Reshaping a nanobody against ribosomal protein eL22

Our target is eL22, a protein of the large ribosomal subunit, here from the eukaryotic group Sar.

The target sequence is: MALFKKKGHGPQKKVNLKFSIDCGKVVEDKVLIMRDFEKYLRERIKVEGKKGNLGTAVNLSSSASAINLHSEIPFSKRYLKYFTKKYLKKVKIAEYLRVVATEKSKYELKYLKIHNDEEEEEA

Our binder is a nanobody of 124 residues, and it starts as: QVQLQQSGGGLVQAGGSLRLSCAASGRPFKPVQMGWFRQAPGKEREFVGGIILAIDFTTYADSVRGRFTISRDDAKATVYLQMNSLKPEDTAVYYCATLALVTRDGEREVEYIWGQGTQVTVSS

Modelled complex:
């Protein structure tokens, strides 16, 4: 007679991951709306295989110019980049921008090279 | 070459209305956004309102919110600024602007394209 040994599920190791996406220039130019971008990420990011519900372990927020994500579970920086690029395609601005890793835990949305000297006069 | 052609300005009494037009022309062009700006004599150019076309999302400066409305006619490649309840302080040259993707020396680059400007004068 064989005994089936049930593996225990100990507490998951808690992590403290913080990521951000700096959108400052594109928001200033009125090319991207932070609330729309945050809503997209909240609806599309899967946690435990489930879209639209981040639970309590993943916290997504936005400031006037940045997306902030805090995760208590494993979470991929590249997964965040992937959905950022998909959002840029959805709003038809992907070919104007690059998603650049500026630090270990940060991305920035940057325009391709700009040749319009009058850009700085828009304030 | 993408160009923006503006129309619809003029002189109006306070409390009146005007509708500005901004039409894209030239090569086939699918604007991603359109902004409206204005510049009064001796002042810096300021943002008035804008639209992100793919999601039909509009934003407005606080000074015009509730009085100005942006709309579009995709068949005519035109964006409109409806200005209601006009005040003398709305007097300015109004510009529309959009981002364009251009190629320079074999590299793709971003350039702002501006309309020629249209005068709006609101008398007391």
């Amino acid at each position: 007679m064989a005994l089936f040994k049930k593996k225990g599920h100990g507490p998951q190791k808690k992590v403290n991951l913080k990521f951000s996406i700096d959108c400052g220039k594109v928001v200033e130019d009125k090319v991207l709306i932070m609330r729309d971008f945050e809503k997209y990420l909240r609806e599309r990011i899967k946690v435990e295989g489930k879209k639209g519900n981040l639970g309590t372990a993943v916290n997504l927020s936005s400031s006037a110019s940045a997306i902030n994500l805090h995760s208590e579970i494993p979470f991929s920086k590249r997964y965040l980049k992937y959905f950022t690029k998909k959002y840029l395609k959805k709003v038809k601005i992907a070919e104007y921008l690059r998603v650049v890793a500026t630090e270990k835990s940060k991305y920035e949305l940057k325009y391709l090279k700009i040749h319009n000297d009058e850009e700085e006069e828009e304030a | 070459q993408v160009q923006l052609q503006q129309s619809g300005g003029g002189l109006v009494q306070a409390g009146g209305s005007l509708r500005l037009s901004c039409a894209a022309s030239g090569r086939p062009f699918k604007p991603v956004q359109m902004g409206w700006f204005r510049q009064a004599p001796g002042k810096e150019r300021e943002f008035v309102g804008g639209i992100i076309l793919a999601i039909d999302f509009t934003t407005y400066a606080d000074s015009v919110r509730g009085r100005f409305t942006i709309s579009r006619d995709d068949a005519k490649a035109t964006v409109y600024l409806q200005m209601n309840s006009l005040k003398p302080e709305d007097t300015a040259v109004y510009y529309c602007a959009t981002l364009a993707l251009v190629t320079r020396d074999g590299e793709r680059e971003v350039e702002y394209i501006w309309g020629q400007g249209t005068q709006v004068t609101v008398s007391s």

The site on the target has three parts: the stretch from Asp29 to Ile33, the largely helical stretch from Val91 to Tyr96, and the strand residue Tyr111 with the loop that follows it. The nanobody's CDR1 and CDR2 loops meet the first two, while CDR3 reaches all three. Numbering runs sequentially along each chain, without an antibody scheme.

However plausible they look, all the structures and binding effects here are computed predictions, never measurements. Every change is made in the binder, and each candidate is compared with the parent sequence, the best design up to that point.

If we edit the binder by p.Phe57Thr + p.Arg108Asn + p.Tyr112Glu, it is predicted to bind less strongly. In the parent sequence, Phe57 in CDR2 rests against target Ile33, while in CDR3, Arg108 forms a salt bridge with target Glu95 and Tyr112 hydrogen-bonds to target Asp29. The candidate has no reliable placement on the target. Removing a positive charge near one acid and adding a negative charge near another could both hurt, but we cannot separate the changes.

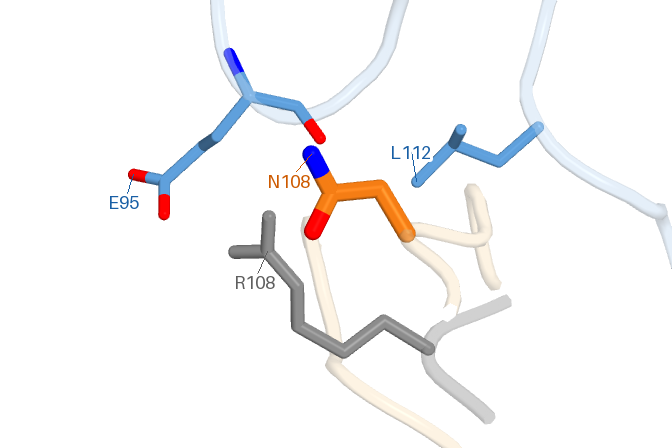
Here p.Arg108Asn is overlaid on the parent pose near target Glu95 and Leu112, with the old side chain gray, the new one orange and target residues blue, as in all the close-ups. Only one of the repeated predictions is pictured each time, with dashes for its possible hydrogen bonds; some don't hold up in repeat predictions, and the text doesn't count them.

If the binder undergoes p.Arg104Ser + p.Val110Tyr, its complex is expected to form less readily. Both positions are in CDR3. Arg104 lies against target His115, and Val110 nestles against target Tyr96 and Tyr111 while its backbone pairs with the target's loop. No trustworthy pose emerges. Tyrosine may be too bulky for the valine's place, though shortening the arginine could also matter.

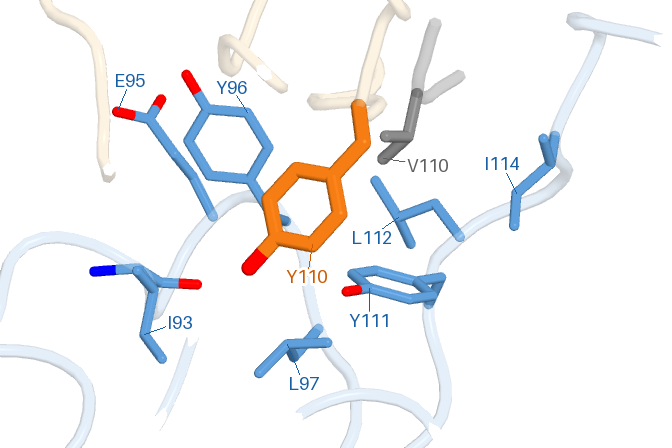
The change p.Val110Tyr is overlaid on the parent pose among target Tyr96, Tyr111 and Leu112.

We check p.Val32Leu in silico, and it looks like a large upgrade. Val32 in CDR1 touches target Ile93 and Tyr96; leucine keeps both and also reaches target Val31. The extra carbon probably fills this hydrophobic patch better. Nearby, the binder's Pro31 gains a backbone hydrogen bond to target Tyr96 and its Gln33 bonds to the backbone of target Asp29, although CDR2 gives up some contacts. This candidate becomes the parent sequence.

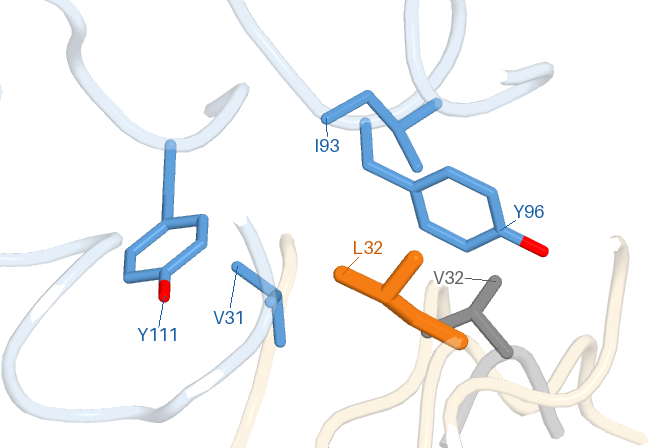
The change p.Val32Leu is shown with target Val31, Ile93, Tyr96 and Tyr111, the old binder overlaid on the new pose.

The p.Ile52Ala candidate, built from that parent, is predicted to be much the weaker binder. Ile52 in CDR2 leans on target Val31, and with alanine the binding geometry becomes uncertain. Since this change stands alone, we can infer that the larger hydrophobic side chain matters, perhaps by covering the valine or by supporting its own loop.

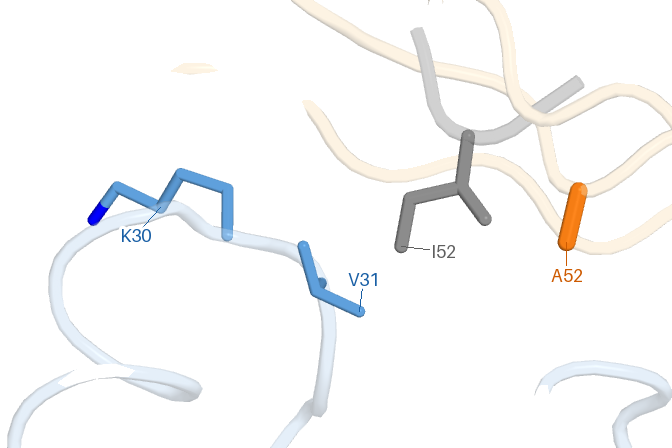
The change p.Ile52Ala is shown beside target Lys30 and Val31.

Edited by p.Lys30Glu + p.Leu101Val + p.Tyr112Phe, the binder is predicted to bind far less strongly. The binder's Lys30, in CDR1, forms a salt bridge with target Glu95, Leu101 in CDR3 contacts target Tyr96, and Tyr112 hydrogen-bonds to target Asp29. The candidate finds no dependable pose. Each change offers a possible cause: like charges brought together, a shorter hydrophobic reach, and a missing hydroxyl.

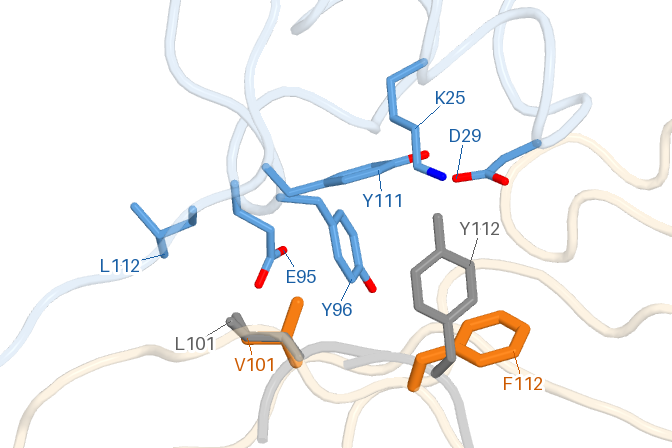
The changes p.Tyr112Phe + p.Leu101Val are overlaid on the parent pose near target Lys25, Asp29 and Tyr96.

If the binder undergoes p.Leu32Gly + p.Glu109Trp, the modelled complex forms much less readily. Leu32 covers the target's hydrophobic patch, and Glu109 in CDR3 lies along target Lys113. The new contacts cannot be read with confidence. Glycine would leave that patch bare and loosen CDR1, while tryptophan puts a large ring where an acid sat beside a lysine; either may contribute.

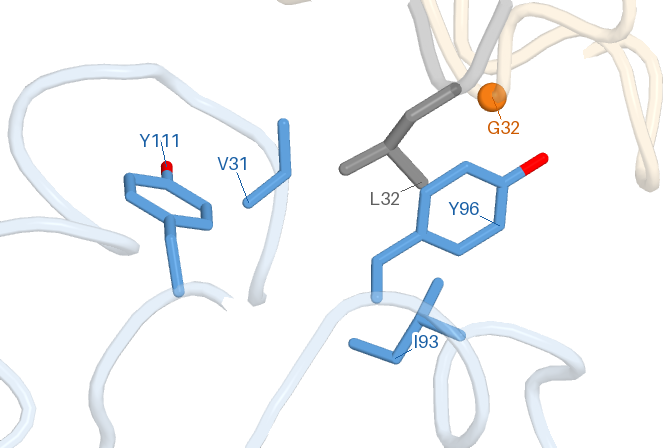
The change p.Leu32Gly is overlaid on the parent pose by target Val31, Ile93, Tyr96 and Tyr111.

Checked in silico, p.Val110Phe looks like a large downgrade. In this parent, Val110 sits against target Tyr96 and Tyr111 and shares a backbone hydrogen bond with target Leu112. Phenylalanine alone is enough to leave the placement unresolved. It is hydrophobic too, so the likely issue is shape: a compact, branched valine suits both this spot and strand-like backbone pairing.

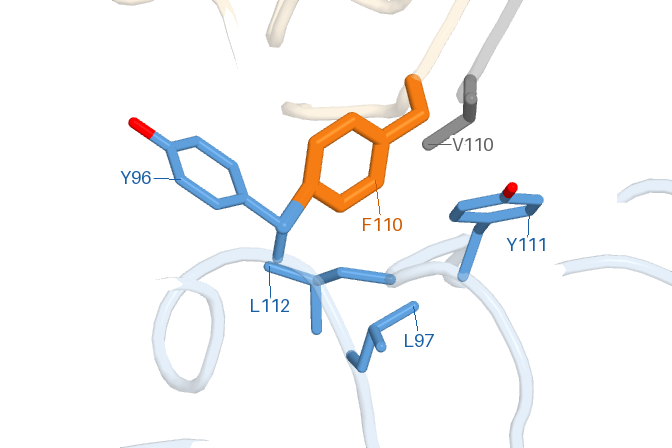
The change p.Val110Phe is shown among target Tyr96, Leu97, Tyr111 and Leu112.

The p.Pro31Ser + p.Glu109Ile candidate is expected to be by far the weaker binder. Pro31 in CDR1 hydrogen-bonds through its backbone to target Tyr96, and Glu109 contacts target Lys113. We get no credible pose for the pair. Serine may relax the loop, and isoleucine may suit the polar surroundings poorly, but this candidate cannot tell us which matters.

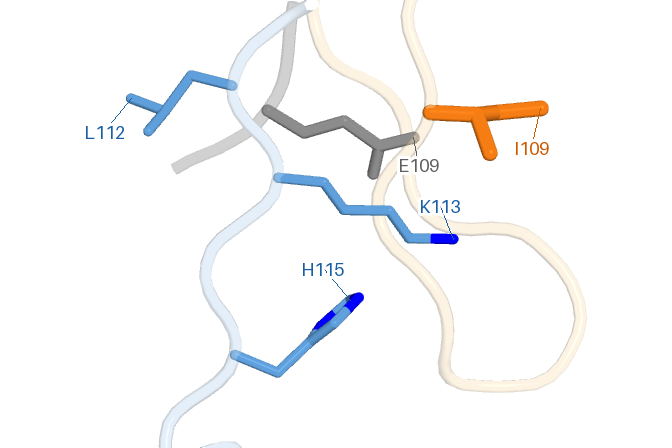
The change p.Glu109Ile is overlaid on the parent pose near target Leu112, Lys113 and His115.

If we edit the binder by p.Gln33Tyr + p.Ala54Pro, it is predicted to bind more strongly. At position 33 in CDR1, tyrosine gives up glutamine's hydrogen bond to the backbone of target Asp29, keeps the contact with target Val31 and adds target Lys30. Proline in CDR2 touches target Lys92, as alanine did, and the binder's own Lys30 now lies against target Tyr96. A broader ring and a stiffer loop may each help. Both changes pass into the parent sequence.

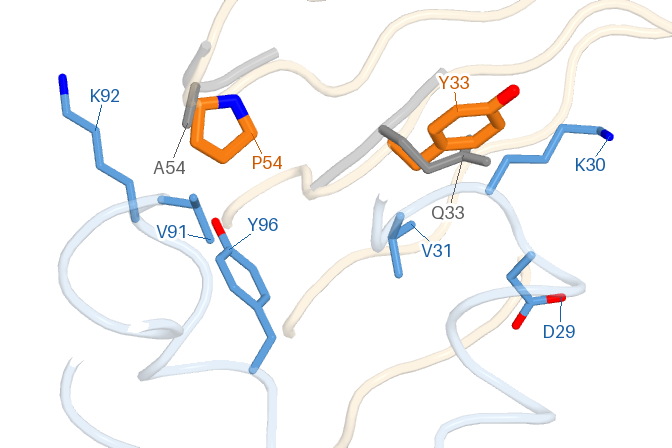
The changes p.Gln33Tyr + p.Ala54Pro are shown with target Asp29, Lys30, Val31 and Lys92.

With p.Gly106Ser + p.Val110Phe, the complex is predicted to form far less readily. Gly106 in CDR3 only grazes target Ile114, while Val110 still sits against the target's tyrosines. The candidate settles into no clear position. Phenylalanine was damaging by itself in the previous parent, so it probably suffices here, and we learn little about the serine.

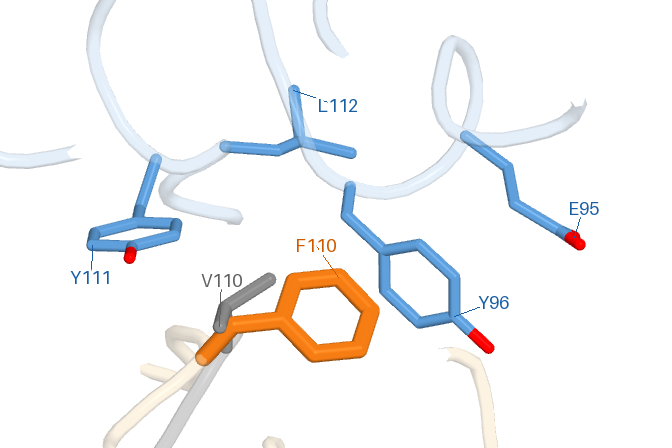
The change p.Val110Phe is shown with target Glu95, Tyr96, Tyr111 and Leu112.

We check p.Glu109Asp + p.Val110Asp in silico, and it looks like a steep downgrade. The parent's contacts, Glu109 with target Lys113 and Val110 with target Tyr96 and Tyr111, give way to an uncertain arrangement. Aspartate at 110 would press a charge against aromatic rings, which is plausibly costly, though the shorter acid at 109 may add to the loss.

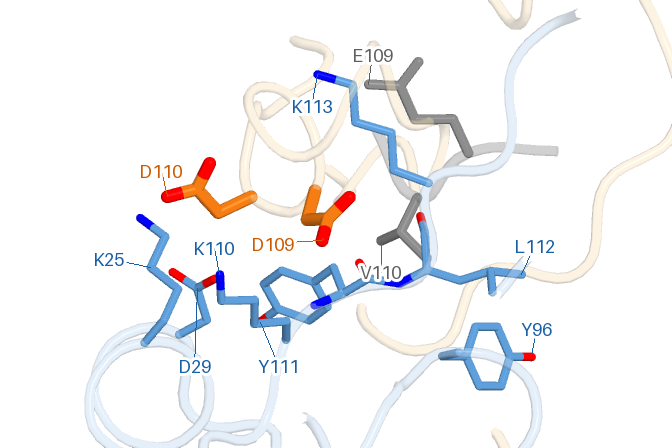
The changes p.Val110Asp + p.Glu109Asp are overlaid on the parent pose near target Tyr96, Tyr111 and Lys113.

The p.Pro31Glu + p.Phe57Met + p.Val110Leu candidate is modelled as much the weaker binder. It alters the residue whose backbone bonds to target Tyr96, the ring against target Ile33, and the valine against the target's tyrosines. No convincing pose results. Methionine and leucine keep the hydrophobic character but alter the shape, and glutamate removes proline's constraint, so the cause remains open.

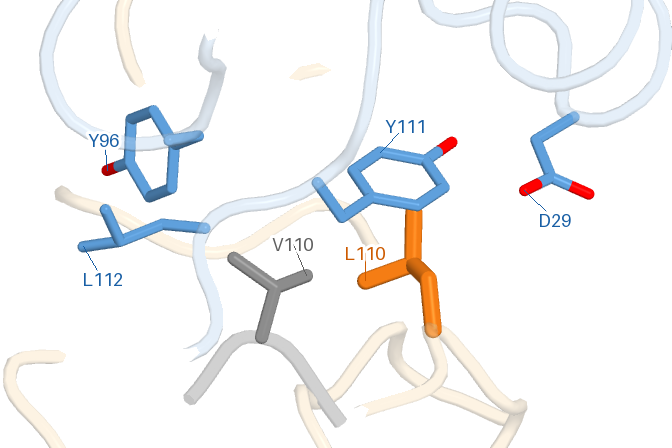
The change p.Val110Leu is overlaid on the parent pose by target Tyr96, Tyr111 and Leu112.

Edited by p.Ile55Asn + p.Glu107Arg + p.Tyr112Arg, the binder is expected to bind more strongly. In CDR2, Asn55 trades isoleucine's nonpolar contact with target Val91 for a hydrogen bond to that residue's backbone. In CDR3, Arg107 touches target His115, as glutamate did. Arg112 replaces tyrosine's hydrogen bonds to target Lys25 and Asp29 with a salt bridge to Asp29. The binder's Leu32 also reaches target Tyr111, which its Leu99 lets go. Charge pairing is an attractive explanation, but the credit belongs to the set, and all three enter the parent sequence.

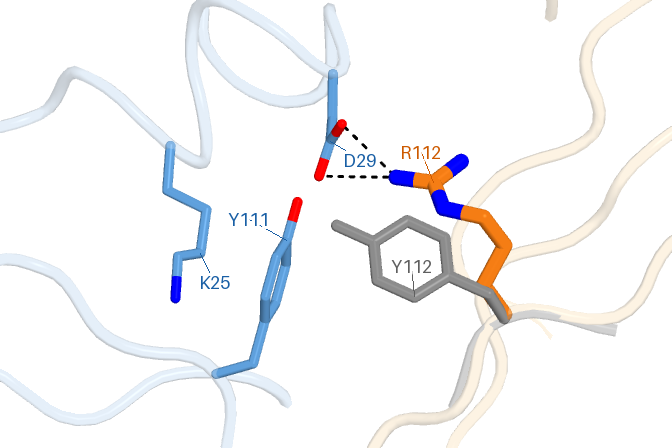
The change p.Tyr112Arg is shown with target Lys25, Asp29 and Tyr111.

If the binder undergoes p.Leu32Ala + p.Tyr33Trp, its complex is predicted to form much less readily. Leu32 now spans target Val31, Ile93, Tyr96 and Tyr111, and Tyr33 covers target Lys30 and Val31. The candidate cannot be placed reliably. The result fits a need for leucine's bulk, as valine and glycine suggested, although tryptophan could also crowd its neighbours.

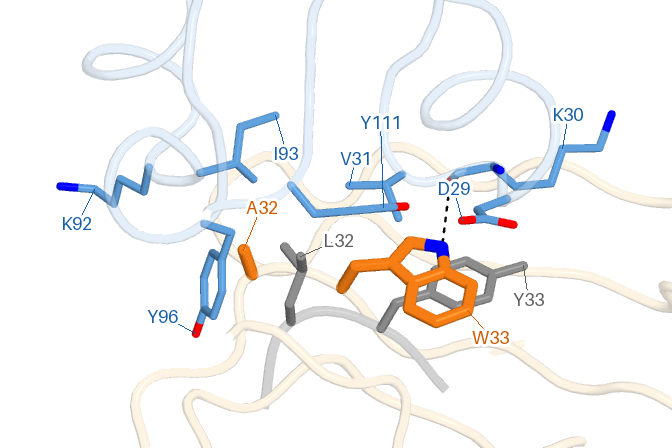
The changes p.Leu32Ala + p.Tyr33Trp are shown with target Lys30, Val31, Ile93 and Tyr96.

Checked in silico, p.Pro31Ser + p.Thr58Ile + p.Glu109Ser looks like a wash. Ser31 loses the backbone bond to target Tyr96 and only brushes it. Position 58 in CDR2 makes no lasting contact either way. Ser109 keeps target Lys113 and gains Ile114, but loses the hydrogen bond to His115. So serine can be tolerated at 31, which casts suspicion on Ile109 in the earlier pairing, though the parent was different then. The parent sequence stays.

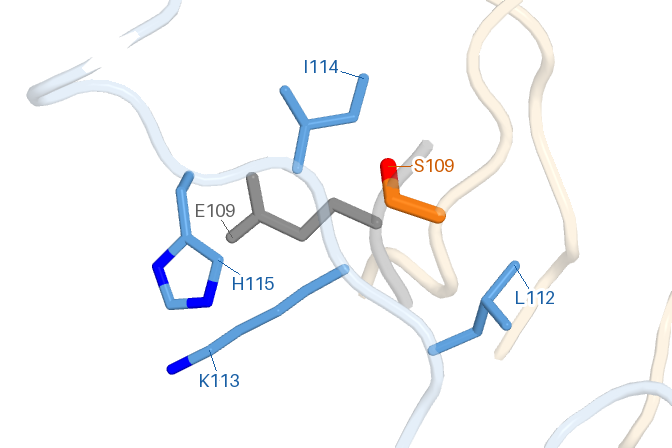
The change p.Glu109Ser is shown along target Leu112, Lys113, Ile114 and His115.

The p.Phe57Gln + p.Arg108Lys candidate is predicted to be neither stronger nor weaker. Gln57 exchanges the contact with target Ile33 for a hydrogen bond to target Asp36. Lys108 no longer rests on target Leu112 but preserves the backbone bond to target Ile114. Gains and losses may cancel, or these side chains may matter little. Again we keep the parent.

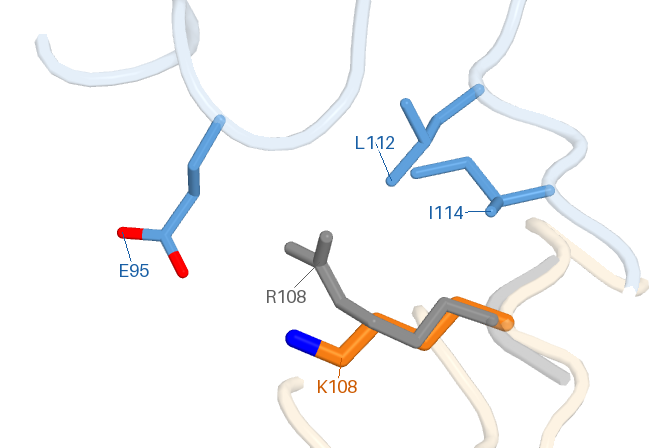
The change p.Arg108Lys is shown near target Glu95, Leu112 and Ile114.

If we edit the binder by p.Pro31Tyr + p.Val110Leu, it is predicted to bind far less strongly. Tyr31 loses the backbone bond to target Tyr96 and hardly meets it. Leu110 keeps both target tyrosines and adds Leu112 and Ile114, while its backbone pairing shifts from target Leu112 to Lys113 and His115. Meanwhile, the binder's Lys30 slips off target Tyr96, and its Tyr33 off target Lys30. A shifted CDR3 may disturb CDR1, but the contacts alone do not explain so large a drop.

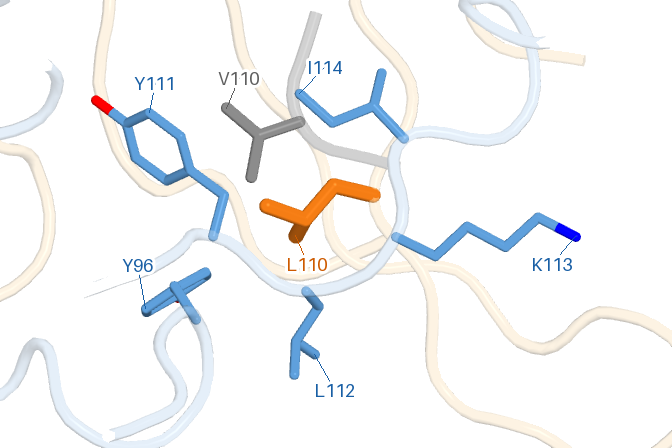
The change p.Val110Leu is shown with target Tyr96, Tyr111, Leu112, Lys113 and Ile114.

The best design overall therefore carries p.Val32Leu + p.Gln33Tyr + p.Ala54Pro + p.Ile55Asn + p.Glu107Arg + p.Tyr112Arg. It is predicted to bind far better than the starting nanobody, and its interface is modelled with confidence.

Its sequence is: QVQLQQSGGGLVQAGGSLRLSCAASGRPFKPLYMGWFRQAPGKEREFVGGIILPNDFTTYADSVRGRFTISRDDAKATVYLQMNSLKPEDTAVYYCATLALVTRDGRREVERIWGQGTQVTVSS

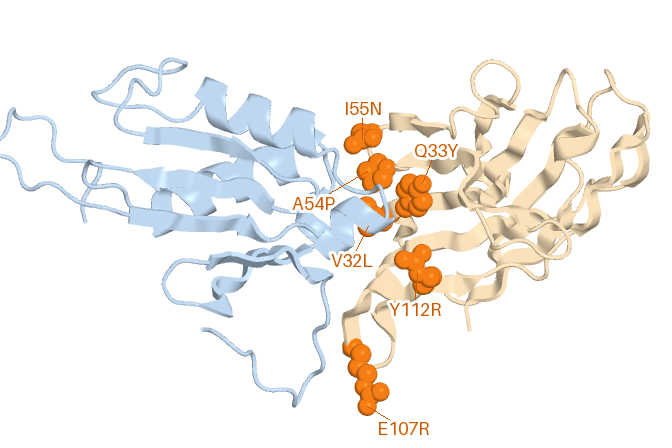
The whole final complex is shown with the target pale blue, the binder pale orange, and the side chains that differ from the start as orange spheres.

So what does this target want from a binder? The predictions favor well-fitted hydrophobic side chains around target Val31, Ile93, Tyr96 and Tyr111. The clearest evidence, from single changes, is for leucine at binder position 32, isoleucine at 52, and compact valine at 110, where the backbone also pairs with the target.

Around that core, they favor positive charges facing the target's acids, with binder Lys30 at Glu95 and Arg112 at Asp29, along with an aromatic ring at binder position 33, proline at 54 and a hydrogen-bonding asparagine at 55. Those preferences, like the arginine at 107, rest on combined changes and are less certain. Binder positions 31, 57, 58, 108 and 109 accept some substitutions with no predicted gain.

The predictions argue against shrinking binder residues 32 or 52, placing acids opposite the target's acids, and replacing Val110 with anything larger or charged, even when the replacement touches more of the target.